# Substitutions in a minibinder against a Collinsella Tat pathway signal sequence protein

The target is the Tat pathway signal sequence protein from Collinsella.

Target sequence: MINRRQLFVLASGAVMFAGARRANAAQLTNAQKRLTLVTDMIVRNEAGVIVSSARSKDVLGAGNRKMAVGSINRNNDGAASLTRAATKNLVTVHRESDDSLPVLAKIEIVVEYSEDGQSIAIRSGKYSIIQTDPLVMYANAWYALMQKDKYVMNYFTESEASYETGWGPTPYDAEKDKWTCGSGMGATITDFINDSTYSFAIDCYIE

Starting binder sequence: HPRFNIEIPGADKAIEVAKKMDGGGSPFLRYLSIIADLVPQSKSPEEFKEKVRKAFGGVDVPMEVKAVEE

Predicted starting complex, target first:
Amino acid sequence: MINRRQLFVLASGAVMFAGARRANAAQLTNAQKRLTLVTDMIVRNEAGVIVSSARSKDVLGAGNRKMAVGSINRNNDGAASLTRAATKNLVTVHRESDDSLPVLAKIEIVVEYSEDGQSIAIRSGKYSIIQTDPLVMYANAWYALMQKDKYVMNYFTESEASYETGWGPTPYDAEKDKWTCGSGMGATITDFINDSTYSFAIDCYIE
Amino acid sequence: HPRFNIEIPGADKAIEVAKKMDGGGSPFLRYLSIIADLVPQSKSPEEFKEKVRKAFGGVDVPMEVKAVEE
Repeated sequence: MINRRQLFVLASGAVMFAGARRANAAQLTNAQKRLTLVTDMIVRNEAGVIVSSARSKDVLGAGNRKMAVGSINRNNDGAASLTRAATKNLVTVHRESDDSLPVLAKIEIVVEYSEDGQSIAIRSGKYSIIQTDPLVMYANAWYALMQKDKYVMNYFTESEASYETGWGPTPYDAEKDKWTCGSGMGATITDFINDSTYSFAIDCYIE
Repeated sequence: HPRFNIEIPGADKAIEVAKKMDGGGSPFLRYLSIIADLVPQSKSPEEFKEKVRKAFGGVDVPMEVKAVEE
């Protein structure tokens, strides 16, 4: 089964203009809550001060919200009670460092969210860093994931690492809970060409 | 490479601390990035906790830190 266009909505913003109006059939109803994924690319000097940052924003996919909301809402008025169920969506978010960073860093996270935007789970992450210049080294590669009161951070020395959180869905209120759910990665860069040391982070979080 | 693992109960409290800091990006994940930079600079859990406290203006941040043996 192939959902070609929906799978790429969260990709690079430059692709967002392919095919005018491709998402009209996926437009949300007036009762929907839209979850926004923010990606920050951050560079900090040795003192920890942010000296460069870039941000992009993407709305998490919405192709199934109308059907899920209408099909599962049942009342508990009679003798039998049915658990109300909301359609759950999984989205895989891919982000990469750009050419301004002298390593190729990639973050991939799997986010579960309900169609009504009222629950979320950060399910897993995959992280990689590849040296692209022999005179630019990296060290202390790390990743972290957070979902409100749940948090993990680990370091990795291989070129790639992954983590399955095992976290279940949590209630999510975009006004109160923004910035509390997401994942990040980074490392320390030693650039022997420019005789500099700095750190970077790629942060992907829900707003 | 890293010498300890960090668990921070109550990430919402980390958000409250991070909101007092200048800078771009999410206060939450900016907080994590700063902590991640401090781990390799620390020789013990005690030194790490002190560096974190100083980095956040003297505010205690609840966390559990354990040394990890290779």

All structures and binding changes described here are computed predictions, and none has been checked by experiment.

## I8->T

The substitution I8->T, in the binder's first strand, leaves predicted binding about unchanged. Isoleucine rests against target Y151, whereas the smaller, more polar threonine only grazes it. That side-chain contact seems dispensable here, and the starting design remains the current lead.

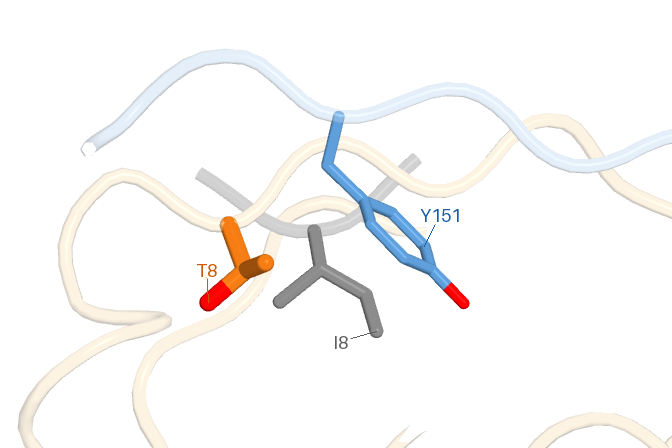
I8->T beside target Y151, with the old side chain in gray, the new one in orange and the target in blue. These views use one predicted model apiece and draw its polar contacts as dashes; only those that persist from model to model count as bonds in the text.

## I34->E

In the second helix, I34->E is computed to be unfavorable. Isoleucine lies just within reach of target R44, so glutamate might seem a natural charge partner. However, the candidate has no reliably modelled binding arrangement, leaving no contacts to explain the result.

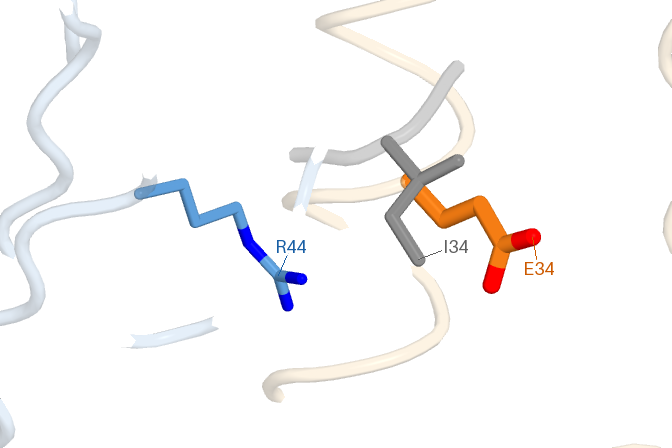
I34->E, shown with target R44.

## E7->V

E7->V, in the first strand, is predicted to be harmless but brings no gain. Glutamate has no consistent partner on the target, and valine only brushes target Y151. A few contacts change elsewhere without much net effect, and the substitution is not kept.

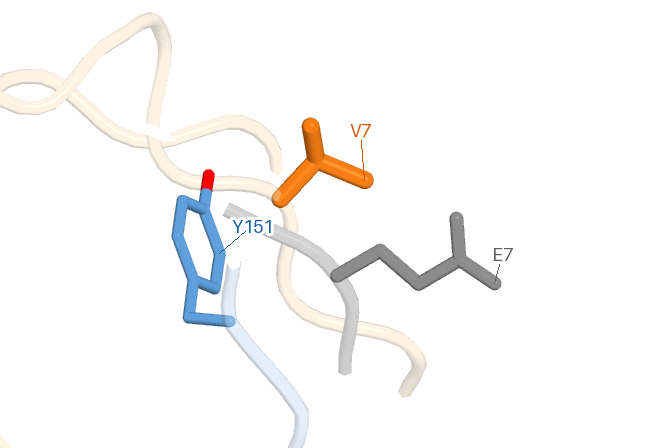
E7->V, shown with target Y151.

## D12->E

With D12->E in the first helix, predicted binding is essentially unchanged. Glutamate preserves the negative charge and adds a methylene group. A faint contact with target K148 disappears, apparently at little cost, and the starting design stays in place.

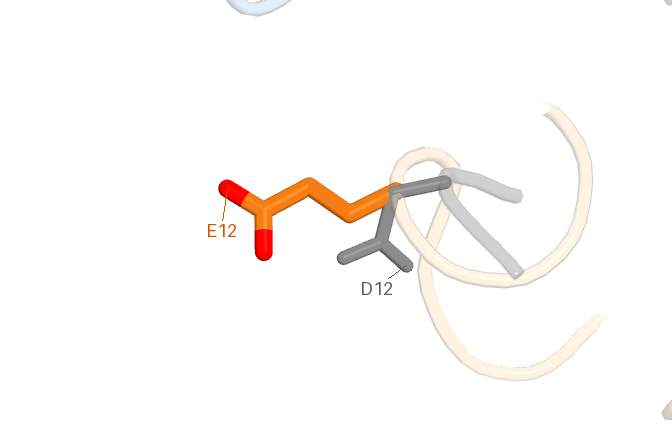
D12->E, with the old binder laid onto the new pose and no target residue near enough to draw.

## Y31->F

Y31->F, in the second helix, is computed to be strongly favorable. Tyrosine makes no stable target contact, but phenylalanine settles against target M146 and Y151. The two differ only by a hydroxyl, which is costly to bury without a hydrogen-bond partner, so its removal probably lets the ring enter this hydrophobic patch.

Binder L32 also gains packing against target W142, and binder S33 a hydrogen bond to target R44. This candidate becomes the current lead.

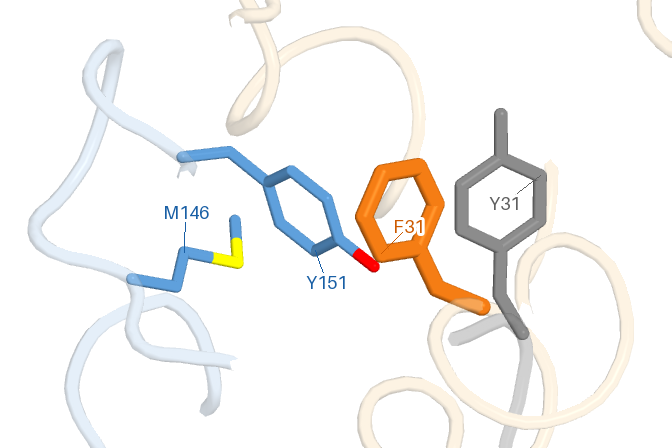
Y31->F, shown with target M146 and Y151.

## P27->Y

Predicted binding is reduced by P27->Y, at the start of the second helix. Proline lies against target W179, while tyrosine finds no lasting contact and the binder docks differently. Proline's compact, rigid ring may both fit the tryptophan and set the local backbone shape. P27 is retained.

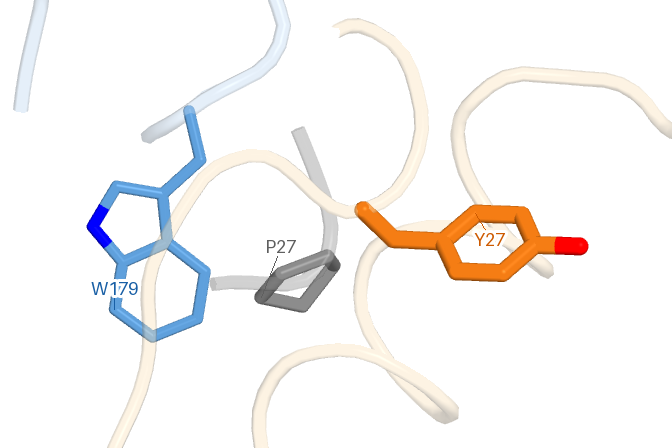
P27->Y, shown with target W179.

## A11->E

A11->E, in the first helix, is predicted to be harmful. Alanine touches the hydrophobic target M146, whereas glutamate lies against the acidic target D149. The binder shifts, and its D12 loses packing with target K148 and T180. Extra bulk and like-charge repulsion are plausible causes, and the current lead keeps alanine.

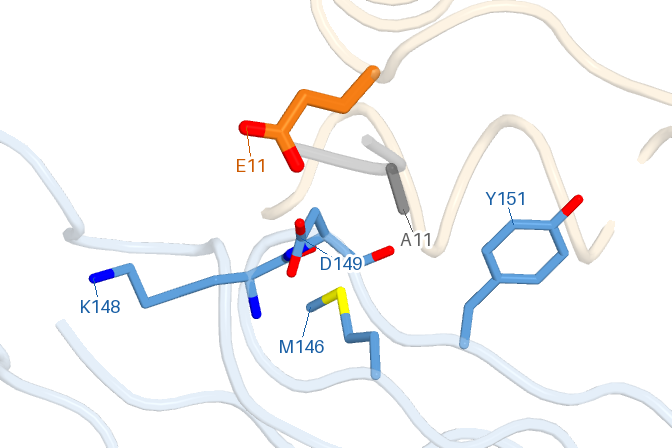
A11->E, shown with target M146, K148, D149 and Y151.

## D12->E/S26->P

Combining D12->E in the first helix with S26->P in the loop before the second greatly reduces predicted binding. In the current lead, D12 makes a backbone hydrogen bond with target K148 and packs against target K148, D149 and T180. Glutamate holds none of these. Proline at binder position 26 touches target W179 and Y205 but cannot reproduce serine's hydrogen bond to the latter.

Either loss could matter, since D12->E was predicted to be harmless only when that position was scarcely engaged. Neither substitution is carried forward.

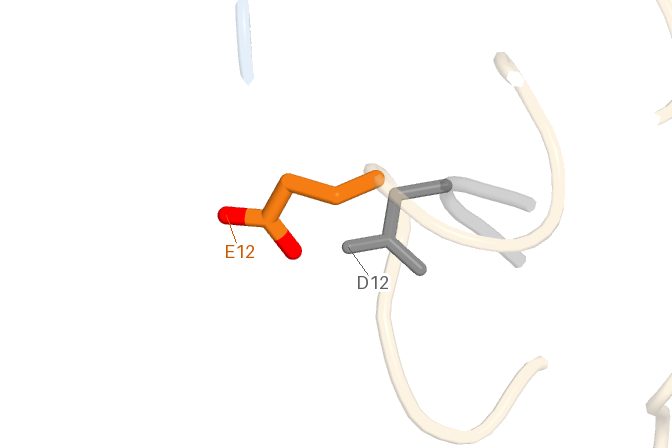
D12->E from this pair, with the old binder laid onto the new pose and no target residue close enough to show.

## L29->T

L29->T, in the second helix, is predicted to be helpful. Leucine offers only nonpolar contact, here with target I42, while threonine forms a hydrogen bond to target D203. A small hydroxyl-bearing side chain appears to suit this boundary between hydrophobic and acidic surface.

Elsewhere, target R44 exchanges its hydrogen bond with binder S33 for a salt bridge with binder D37, and binder L32 reaches target A144. The current lead now carries L29->T/Y31->F.

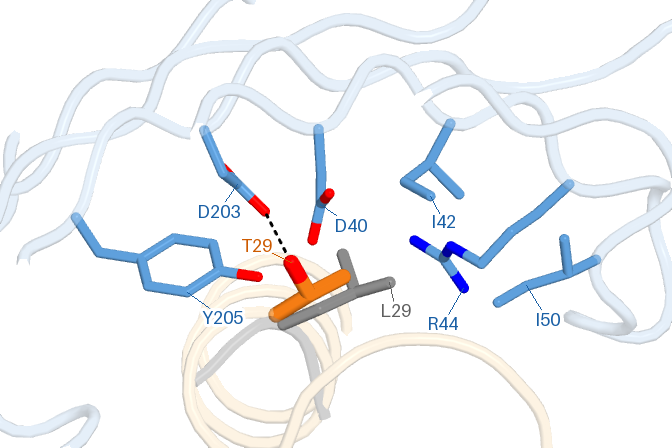
L29->T, shown with target D40, I42, R44, I50, D203 and Y205.

## A36->V

Farther along the second helix, A36->V is computed to be roughly neutral. Valine keeps alanine's contact with target W142 and adds target M153, but the backbone hydrogen bond to target Y155 is lost. Hydrogen bonds appear at binder H1 and I8, while binder D37 loses its salt bridge. Gains and losses may cancel, and alanine stays.

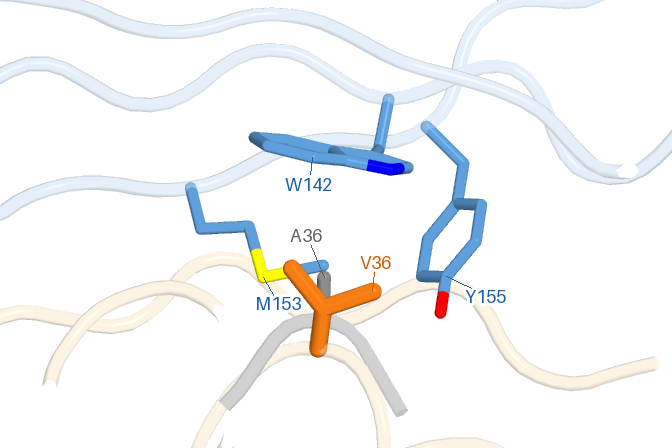
A36->V, shown with target W142, M153 and Y155.

## S33->I

Predicted binding stays about the same with S33->I, also in the second helix. Serine only skims target R44, whereas isoleucine packs against both target I42 and R44. The added contact brings no clear advantage, so the current lead stands.

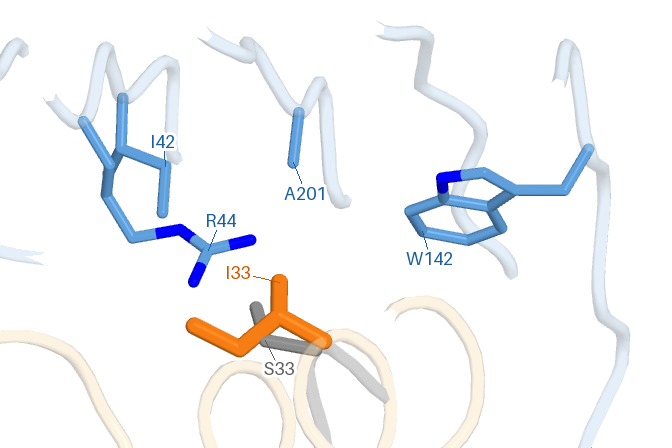
S33->I, shown with target I42, R44, W142 and A201.

## F28->Y

F28->Y, early in the second helix, is computed to be strongly unfavorable. Phenylalanine nestles among target M146, W179, G182, S183, D203 and Y205. Tyrosine occupies much the same pocket and hydrogen-bonds to the backbone of target G182 and S183, yet binder A11, I15 and L32 each lose packing elsewhere.

The pocket may be too snug to accept the hydroxyl without disturbing the surrounding interface, a cost the new bonds seem not to repay. F28 is retained.

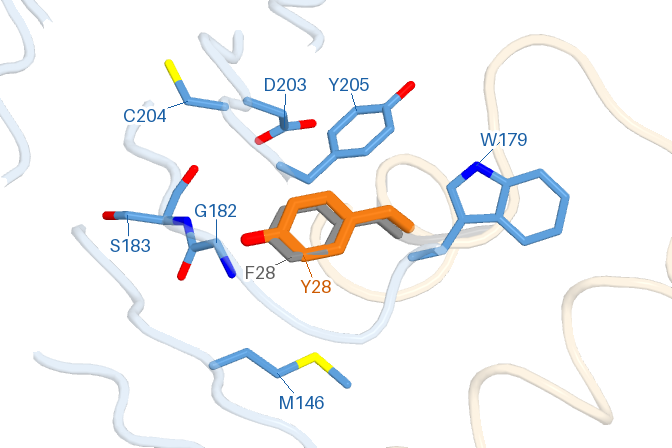
F28->Y, shown with target M146, W179, G182, S183, D203, C204 and Y205.

## P9->D/G25->V

With P9->D in the first strand and G25->V in the loop before the second helix, predicted binding is greatly improved. Proline makes only glancing contact with target D149. Aspartate forms a salt bridge with target K150, despite sitting near the like charge of target D149. Binder N5 also gains packing with target N154 and a hydrogen bond to the backbone of target Y155, although binder A36 and V39 each give up an interaction.

Binder position 25 remains peripheral: glycine grazes target I50 and R55, and valine grazes target I42 and I50. The salt bridge, a strand freed of proline or a less flexible loop could each contribute, but their effects cannot be separated. Both substitutions join the current lead.

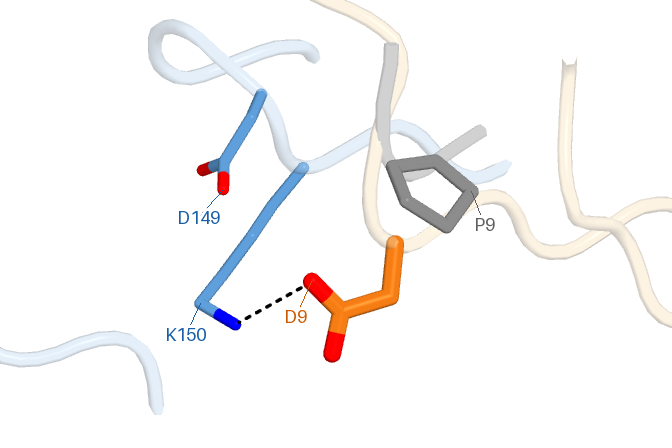
P9->D from this pair, shown with target D149 and K150.

## F4->I

In the first strand, F4->I is predicted to be harmful. Both side chains make only light contact around target M153 and Y155. Neighboring binder R3 and N5 lose their interactions with target Y155, while binder A11 and D12 gain contacts. The effect may therefore be indirect, through the seating of the strand, and the substitution is not kept.

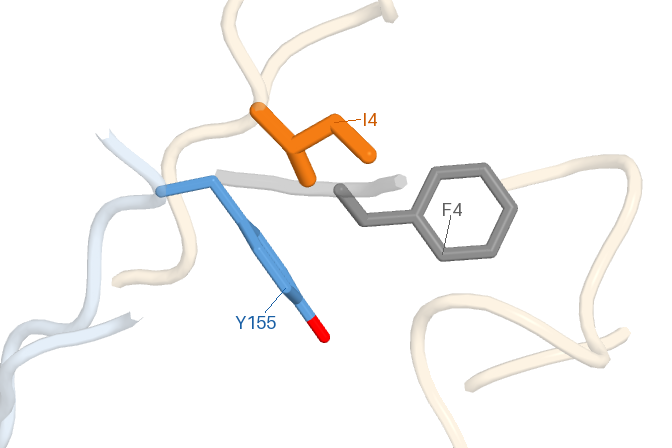
F4->I, shown with target Y155.

## G10->K/F28->L

G10->K, in the loop after the first strand, together with F28->L in the second helix sharply reduces predicted binding. Lysine preserves glycine's backbone hydrogen bond with target D149, but adjacent binder D9 loses its salt bridge to target K150. Leucine still touches target M146, W179 and Y205, but no longer reaches target G182, S183 or D203.

An underfilled pocket, a disturbed loop or both could be responsible. The current lead keeps G10 and F28.

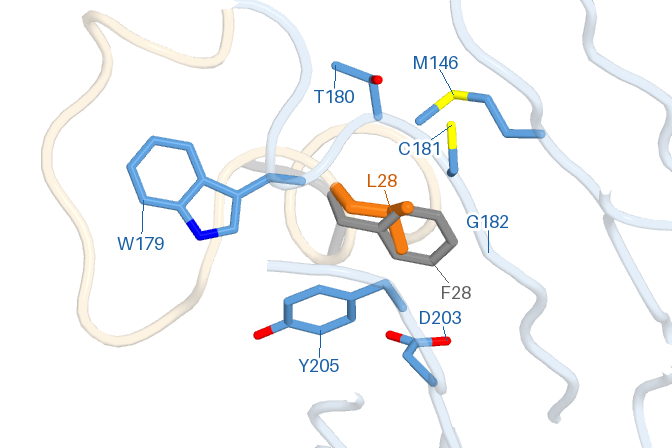
F28->L from this pair, shown with target M146, W179, T180, C181, G182, D203 and Y205.

## P9->D/G25->V/L29->T/Y31->F

The best candidate overall carries these four substitutions, and its predicted binding is greatly improved over the starting design, with a confidently modelled interface.

Final binder sequence: HPRFNIEIDGADKAIEVAKKMDGGVSPFTRFLSIIADLVPQSKSPEEFKEKVRKAFGGVDVPMEVKAVEE

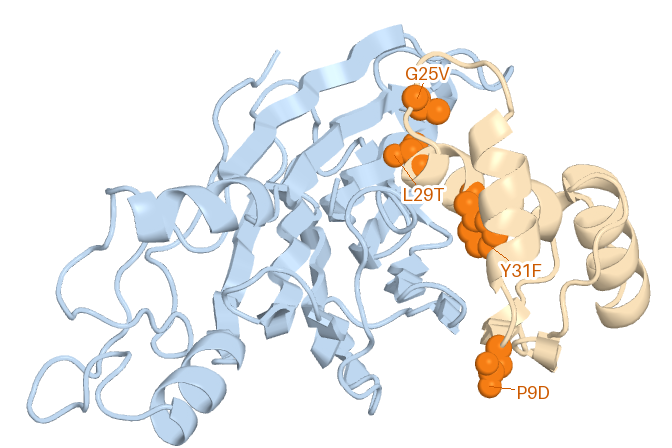
The final complex, with the target in pale blue, the binder in pale orange and side chains that differ from the start as orange spheres.

## What this target wants from a binder

The predictions favor a hydrophobic core on the binder's second helix. F28 fills the pocket lined by target M146, W179, G182 and Y205, F31 covers target M146 and Y151, and L32 meets target W142 and A144. Phenylalanine is preferred to tyrosine at both 28 and 31. Beside this core, compact residues fit well: P27 against target W179, and the hydroxyl-bearing S26 and T29 bonded to target Y205 and D203, respectively.

The favored design also pairs its first strand with the target, through backbone bonds from binder I6 and I8 to target M153 and Y151. Acidic side chains at binder positions 9 and 37 meet target K150 and R44, although D9 is supported only in combination with V25.

The predictions argue against glutamate at binder position 11 or 34, tyrosine at 27 and isoleucine at 4, as well as the pairs D12->E/S26->P and G10->K/F28->L. The larger hydrophobic side chains tried at 33 and 36 are tolerated but offer no computed benefit.